Biochemist: The target is a STAS domain-containing protein from Actinomycetota: MSLRVSTQEIGRHLVLAFDGALDLSSLPRFSDALTKHLRPSMSAVLDLDGITVLDDAAVGILLGVAARRRDAGDPLAVVCTNPDIIDRLRRMGVGAGVPIVSSVLDIASP

The starting binder is a nanobody: DVQLQASGGGSVQAGGSLRLSCVASQNIYDAHSVGWYRQVPGSQRERVALIADDTPDYAGSVEGRFTISRDNAKNSIYLQMNNLKPEDSAVYYCRARWELPYWGQGTQVTVSS

Folding the sequences together gives this model.
Amino acid sequence: MSLRVSTQEIGRHLVLAFDGALDLSSLPRFSDALTKHLRPSMSAVLDLDGITVLDDAAVGILLGVAARRRDAGDPLAVVCTNPDIIDRLRRMGVGAGVPIVSSVLDIASP
Amino acid sequence: DVQLQASGGGSVQAGGSLRLSCVASQNIYDAHSVGWYRQVPGSQRERVALIADDTPDYAGSVEGRFTISRDNAKNSIYLQMNNLKPEDSAVYYCRARWELPYWGQGTQVTVSS
Repeated sequence: MSLRVSTQEIGRHLVLAFDGALDLSSLPRFSDALTKHLRPSMSAVLDLDGITVLDDAAVGILLGVAARRRDAGDPLAVVCTNPDIIDRLRRMGVGAGVPIVSSVLDIASP
Repeated sequence: DVQLQASGGGSVQAGGSLRLSCVASQNIYDAHSVGWYRQVPGSQRERVALIADDTPDYAGSVEGRFTISRDNAKNSIYLQMNNLKPEDSAVYYCRARWELPYWGQGTQVTVSS
């Protein structure tokens, strides 16, 4: 299965969107996309609303990115509306310090 | 600019069925993903069903009862909803994403007990 990566800028937020499976075969593509596109001093949004599979290793990568951005003071949020994925992310610690929201617009609102 | 038009909502008694349709203004065959979402007032929008790699994925609460499908020739996305429950009452939105996501306006589904 392939992982598709999309980028856009909305206001001062970089949005990285992922569609497909985040599994062992796609981890290099996931990690490479984060390294390539996430920059210091820029708000970032990871849109996971298009993912169908989420391996624990991908959550581990996300936690590492979140920790590094928190330490640098660079905002990071996750977009996801799949209740099962949201629950799993929160149990694994993503929701602490990284907002999980239903839309990019929820982040950009004053 | 892409337009999505959702329709097919209505009122139904519990145990009933409805079929939602969503027509896109451009070809959907190369969309990265197509899906159906729902929202109850005061709650966050939730993903119900998605097709991202020709394989459907469903929220646990609807699995076995709902079926997402697509008809590329008609630029249409469907949600067949069977064995409806009062907790399925919501506004249902279709979404298709290429580089950017696009949303339909929503169609109300109301399930009475």

Where do they meet?

Structural biologist: Every structure and outcome here is computed by a model, with nothing measured experimentally. Numbering runs sequentially along each chain, without an antibody scheme. The site spans target strands carrying R4, S6, Q8, D19 and D47, loops around D49 and T81, and a helix at P83 and D84. The nanobody meets it with all three CDR loops and part of its framework. Each design is compared with the reference, the best so far.

Biochemist: What does R95N/E99H in CDR3 do?

Structural biologist: Predicted binding is reduced. Binder R95 lies at the edge of target D19, D49 and G50, while binder E99 brushes target S6, T7 and Q8. The mutant cannot be placed confidently. Losing a positive charge near aspartates may hurt, but the two mutations' effects cannot be separated.

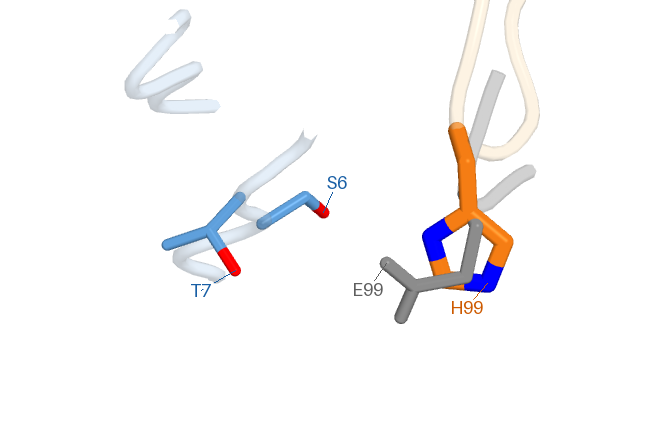
E99H beside target S6 and T7, with the old side chain gray, the new one orange and target residues blue. These views use one predicted model apiece and draw its polar contacts as dashes; some don't hold up in repeat predictions, and the text doesn't count them.

Biochemist: And R97N, in the same loop?

Structural biologist: It scores below the reference. Binder R97 rests against target A17 and forms salt bridges with target D19 and D47. Asparagine is shorter and neutral, so it probably cannot replace those bridges, though its own position is uncertain.

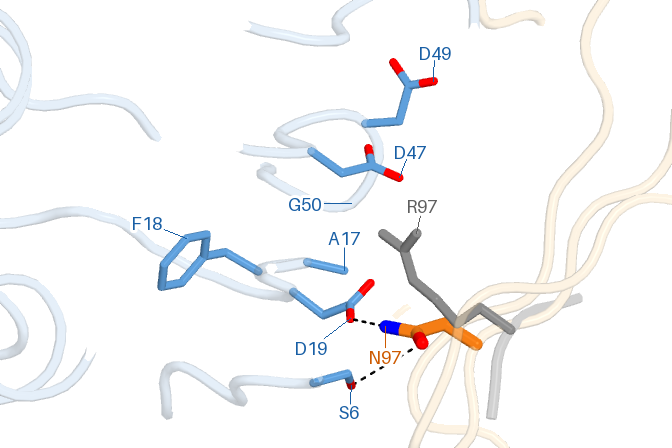
R97N with target A17, D19, D47 and their neighbors.

Biochemist: How does D57Y in CDR2 fare?

Structural biologist: The modelled interaction gets weaker. Binder D57 sits against target T52, and the tyrosine design has no reliable pose. An aromatic ring may be too bulky there.

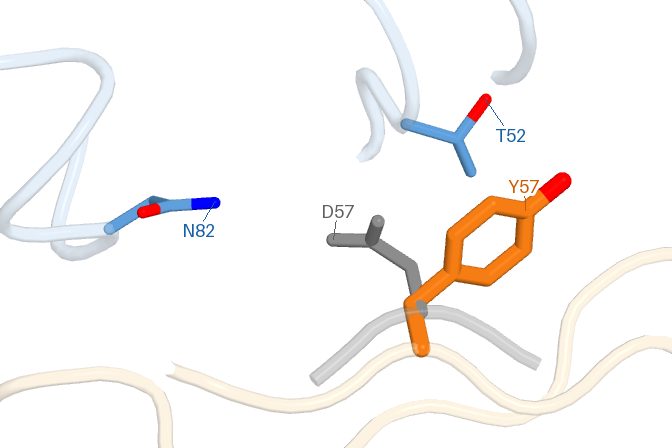
D57Y near target T52 and N82.

Biochemist: What about A59Y, further along CDR2?

Structural biologist: It is predicted to be deleterious. Binder A59 only grazes target D84. With tyrosine the model finds no convincing arrangement, perhaps because the ring crowds the start of the target helix.

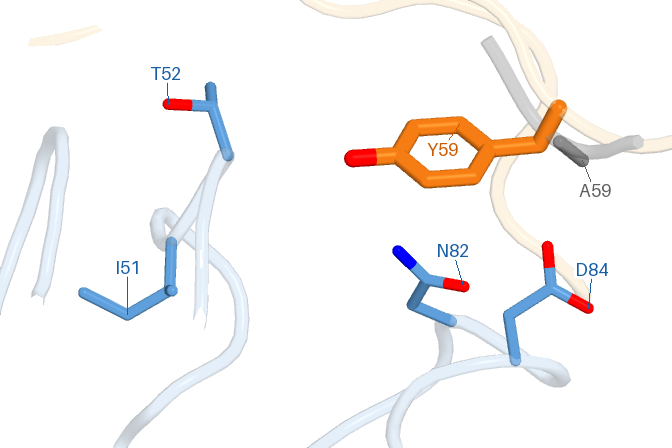
A59Y with target I51, T52, N82 and D84.

Biochemist: And A59V?

Structural biologist: Predicted binding is improved, and A59V enters the reference. Valine packs against target P83, a contact alanine lacks. A compact hydrophobic side chain seems to suit the nonpolar proline ring, adding reach without tyrosine's bulk.

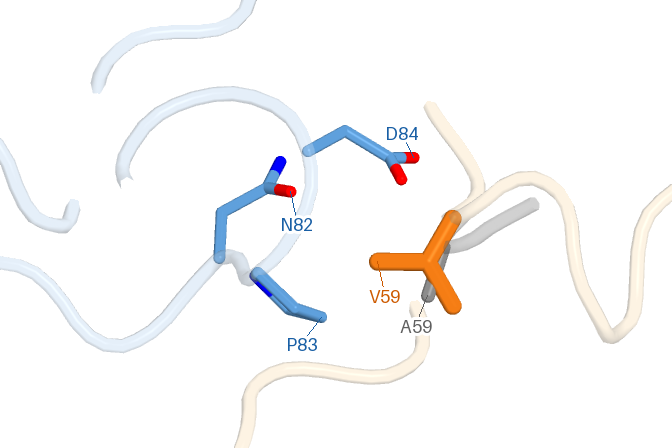
A59V beside target N82, P83 and D84.

Biochemist: What happens with H32E in CDR1?

Structural biologist: The design scores far below the reference. Binder H32 lies against target R4 and D19, whereas the glutamate design cannot be positioned reliably. Its negative charge might suit the arginine, but is likely repelled by the aspartate.

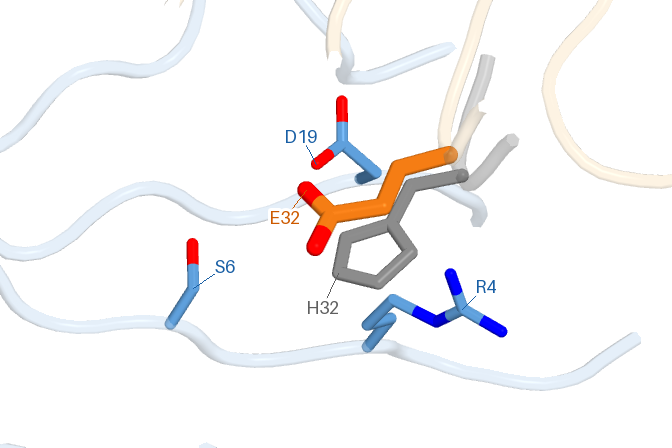
H32E with target R4, S6 and D19.

Biochemist: What about S33R/L100Q, in CDR1 and CDR3?

Structural biologist: The modelled interaction gets much weaker. In the reference, binder S33 hydrogen-bonds to and presses against target D19, and binder L100 leans on target Q8. The mutant's contacts are uncertain. Arginine may not fit the serine's space, but losing the leucine could also contribute.

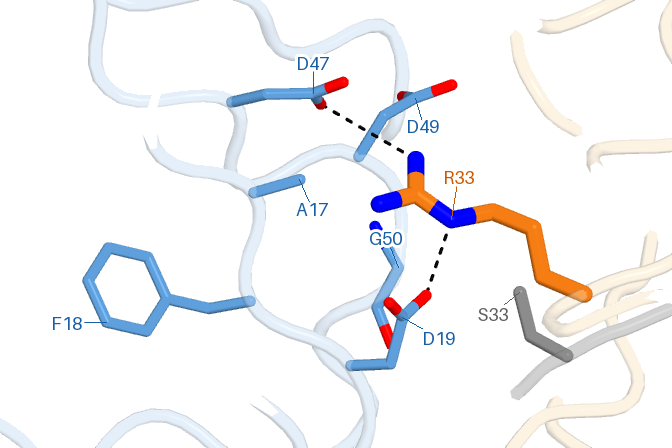
S33R amid target residues including D19, D47 and D49.

Biochemist: What does D57N do in CDR2?

Structural biologist: Predicted binding is essentially unchanged, so the reference keeps D57. Asparagine rests on target T52 as aspartate does, suggesting that size matters more than charge in this background.

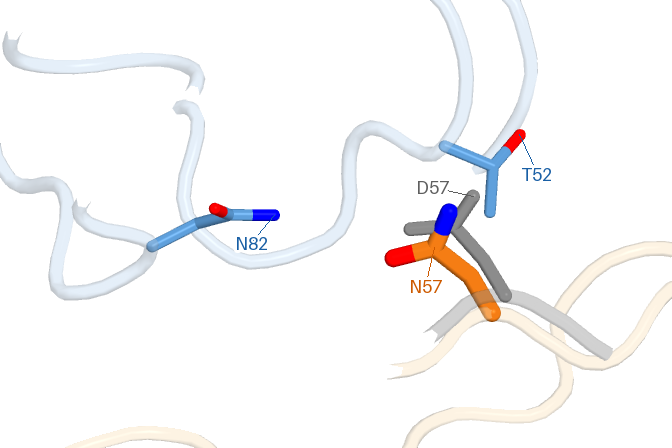
D57N near target T52 and N82.

Biochemist: And S33K alone, in CDR1?

Structural biologist: It is predicted to be strongly deleterious, and no trustworthy pose emerges. Lysine might seem a natural partner for target D19, but its charge apparently cannot replace the close fit and hydrogen bond of a small serine.

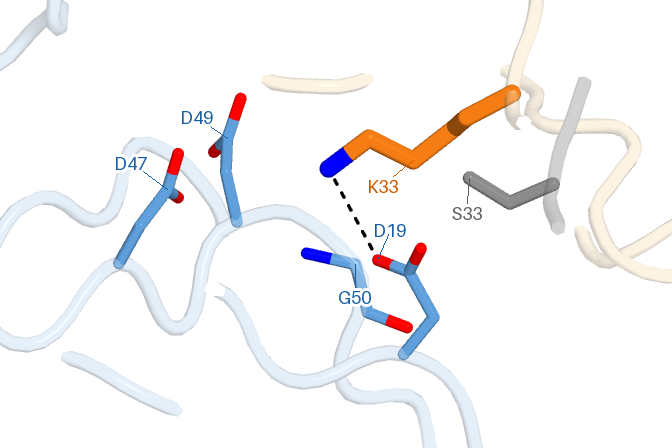
S33K with target D19, D47, D49 and G50.

Biochemist: How does the CDR2 pair L50V/T55I fare?

Structural biologist: It scores above the reference, and both mutations carry forward. Binder L50 packs against target G50, while the shorter valine only skims that loop. Binder T55 hardly reaches target T52, whereas isoleucine settles against target M1, a plausible hydrophobic match. Binder R97 also recovers its starting contact with target A17. Neither mutation is tested alone, so neither can take the credit.

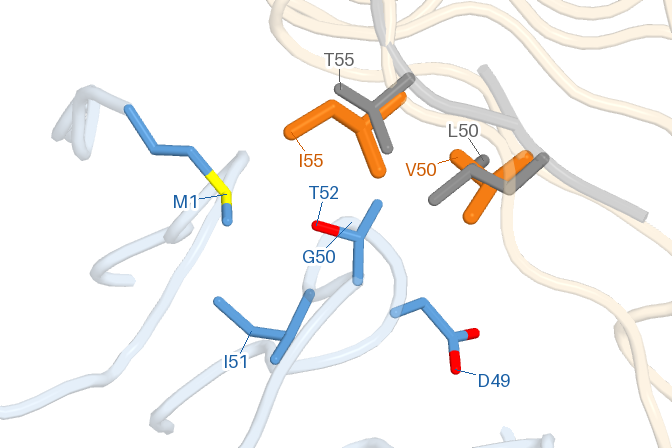
L50V/T55I with target M1 and D49 through T52.

Biochemist: What if V59A restores the original CDR2 alanine?

Structural biologist: Predicted binding is sharply reduced. Without the valine that meets target P83, the nanobody is no longer placed with confidence. This supports the idea that the contact matters in the newer background too, and V59 stays.

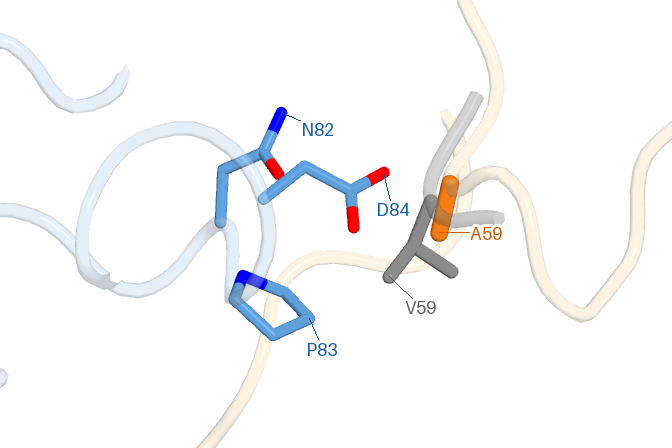
V59A beside target N82, P83 and D84.

Biochemist: What about H32F in CDR1?

Structural biologist: It scores far below the reference. Phenylalanine still lies against target R4 and D19. Elsewhere, binder R97 gains packing against target D19 and binder E46 loses its contact with target P83. These shifts do not readily explain so large a drop. Histidine's polar ring may simply suit two charged neighbors better.

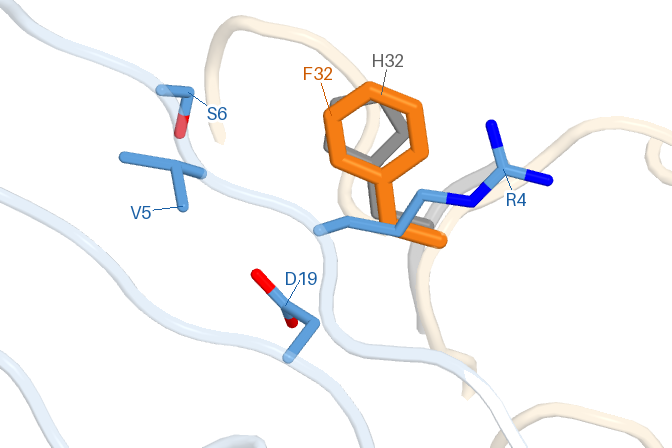
H32F with target R4, V5, S6 and D19.

Biochemist: And D53N in CDR2?

Structural biologist: The modelled interaction gets stronger, and D53N joins the reference. Binder D53 hydrogen-bonds to the backbone and side chain of target S2. Asparagine bonds to the backbones of target M1 and S2 and packs against the latter. Its amide can donate as well as accept hydrogen bonds, which may suit exposed backbone. Meanwhile, binder Y37 trades packing against target D49 for a hydrogen bond to that residue's backbone.

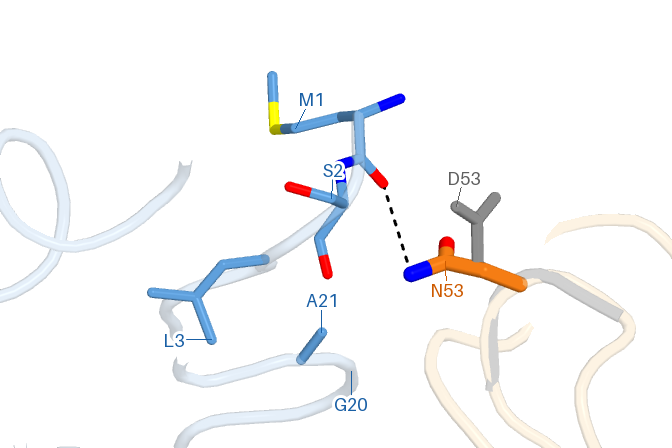
D53N with target M1, S2, L3, G20 and A21.

Biochemist: What does S33I do in CDR1?

Structural biologist: Predicted binding is greatly reduced, with no dependable pose. Isoleucine has no hydroxyl to bond with target D19, and would presumably push a branched, nonpolar group against that charge.

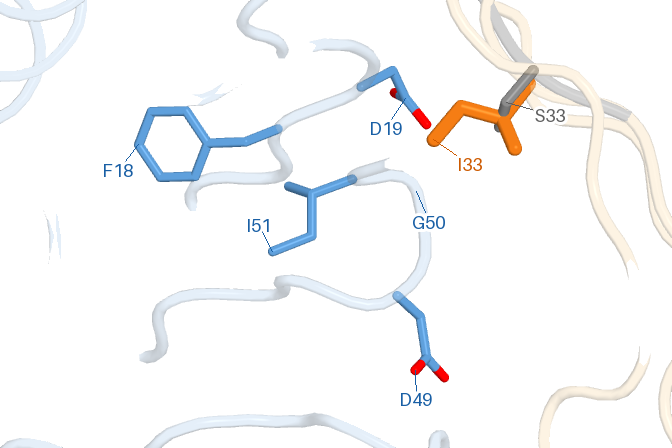
S33I laid onto the earlier design's pose, with target F18, D19, D49, G50 and I51.

Biochemist: And D30G, earlier in that loop?

Structural biologist: The design scores below the reference. Aspartate and glycine alike make only glancing contact with target R4, so local contacts explain little. Binder E99 does lose its hydrogen bond to the backbone of target T7, perhaps an indirect effect of a more flexible CDR1.

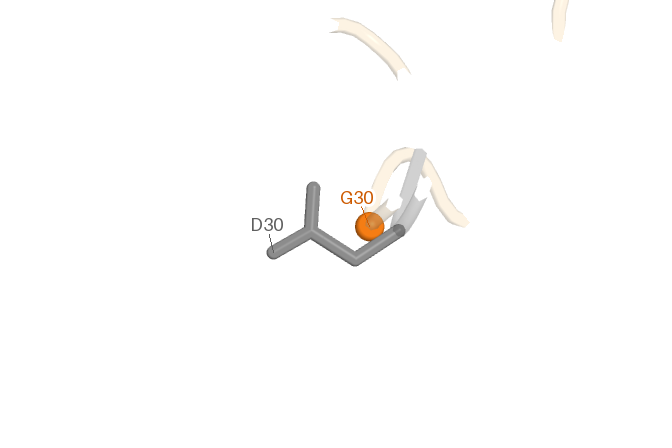
D30G, with no target residue close enough to be drawn.

Biochemist: How does H32P in CDR1 fare?

Structural biologist: It is predicted to be highly deleterious. The model cannot settle on a placement. Proline probably gives up histidine's fit against target R4 and D19, and may also distort the loop.

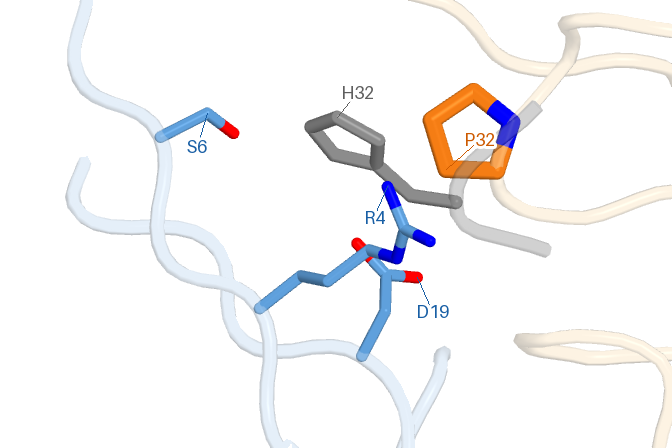
H32P with target R4, S6 and D19.

Biochemist: What about S33H next door?

Structural biologist: The modelled interaction becomes far weaker, and the pose is uncertain. Histidine can form hydrogen bonds, but likely needs more room than serine takes beside target D19. Excess size would fit the arginine, lysine and isoleucine designs as well.

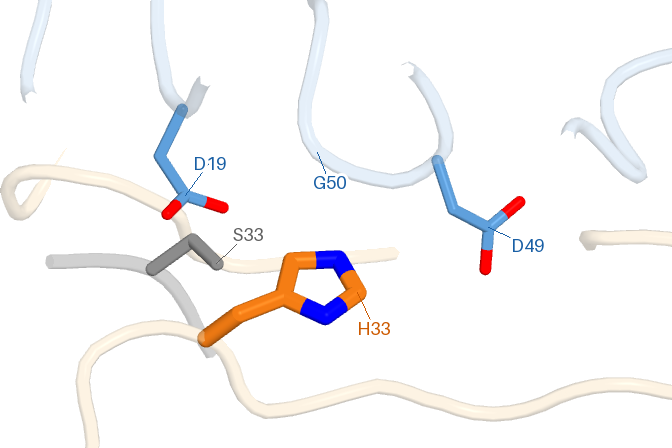
S33H beside target D19, D49 and G50.

Biochemist: And E99T in CDR3?

Structural biologist: Predicted binding is reduced substantially. In the current reference, binder E99 packs against target S6 and hydrogen-bonds to the backbone of target T7. Threonine only brushes that strand, and binder R97 loses its packing against target A17. Glutamate's reach appears to matter.

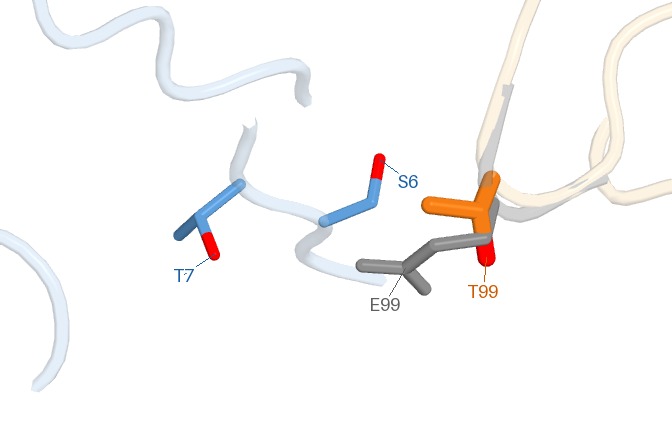
E99T beside target S6 and T7.

Biochemist: What does D57N in CDR2 do in this background?

Structural biologist: Here it scores below the reference, so D57 stays. Asparagine keeps the packing against target T52 and even adds a hydrogen bond to its backbone, so the contacts do not explain the decline. A mutation predicted to be neutral can become deleterious once its neighbors change.

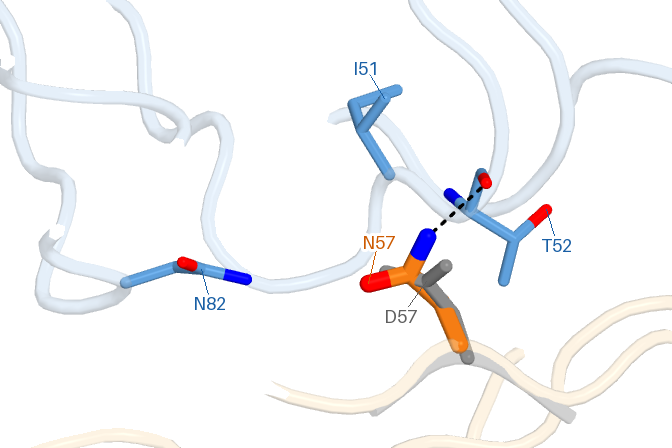
D57N with target I51, T52 and N82.

Biochemist: Which design is best overall?

Structural biologist: The one carrying L50V/D53N/T55I/A59V, which scores far above the start and has a confidently predicted interface: DVQLQASGGGSVQAGGSLRLSCVASQNIYDAHSVGWYRQVPGSQRERVAVIANDIPDYVGSVEGRFTISRDNAKNSIYLQMNNLKPEDSAVYYCRARWELPYWGQGTQVTVSS

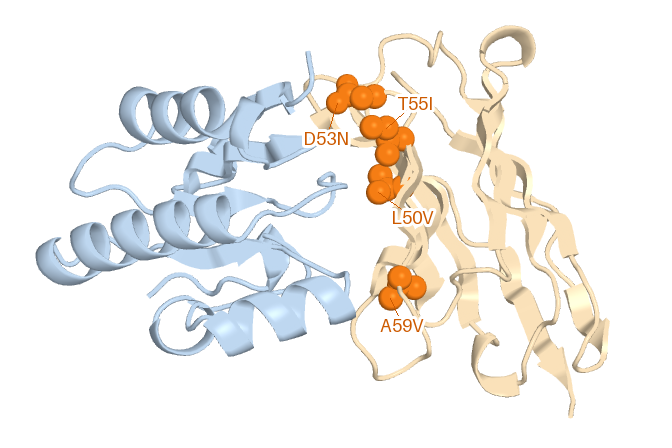
The whole final complex, with the target pale blue, the binder pale orange and side chains that differ from the start as orange spheres.

Biochemist: So what does this target want from a binder?

Structural biologist: Around target D19, the predictions favor binder H32 with its polar ring, S33 with its small hydroxyl side chain, and R97, whose long, positive side chain also reaches target D47. Binder E99 and L100 cover the target strand from S6 to Q8. In CDR2, they favor an amide at 53 for the target's N-terminal backbone, aspartate at 57 against target T52, and a compact hydrophobe at 59 against target P83. Binder V50 and I55 are supported only as a pair.

The framework adds contacts that no mutation tests. Binder Y37 and R47 hydrogen-bond to the target's D49 loop, the backbones of binder R47 and G60 bond to target T81 and D84, and binder Q44 and E46 rest on target S102 and P83.

The predictions argue against enlarging binder S33, replacing H32, shortening R97 or E99, putting glycine at 30, or putting tyrosine at 57 or 59. Even beside the target's aspartates, they appear to favor a positive charge only where it fits.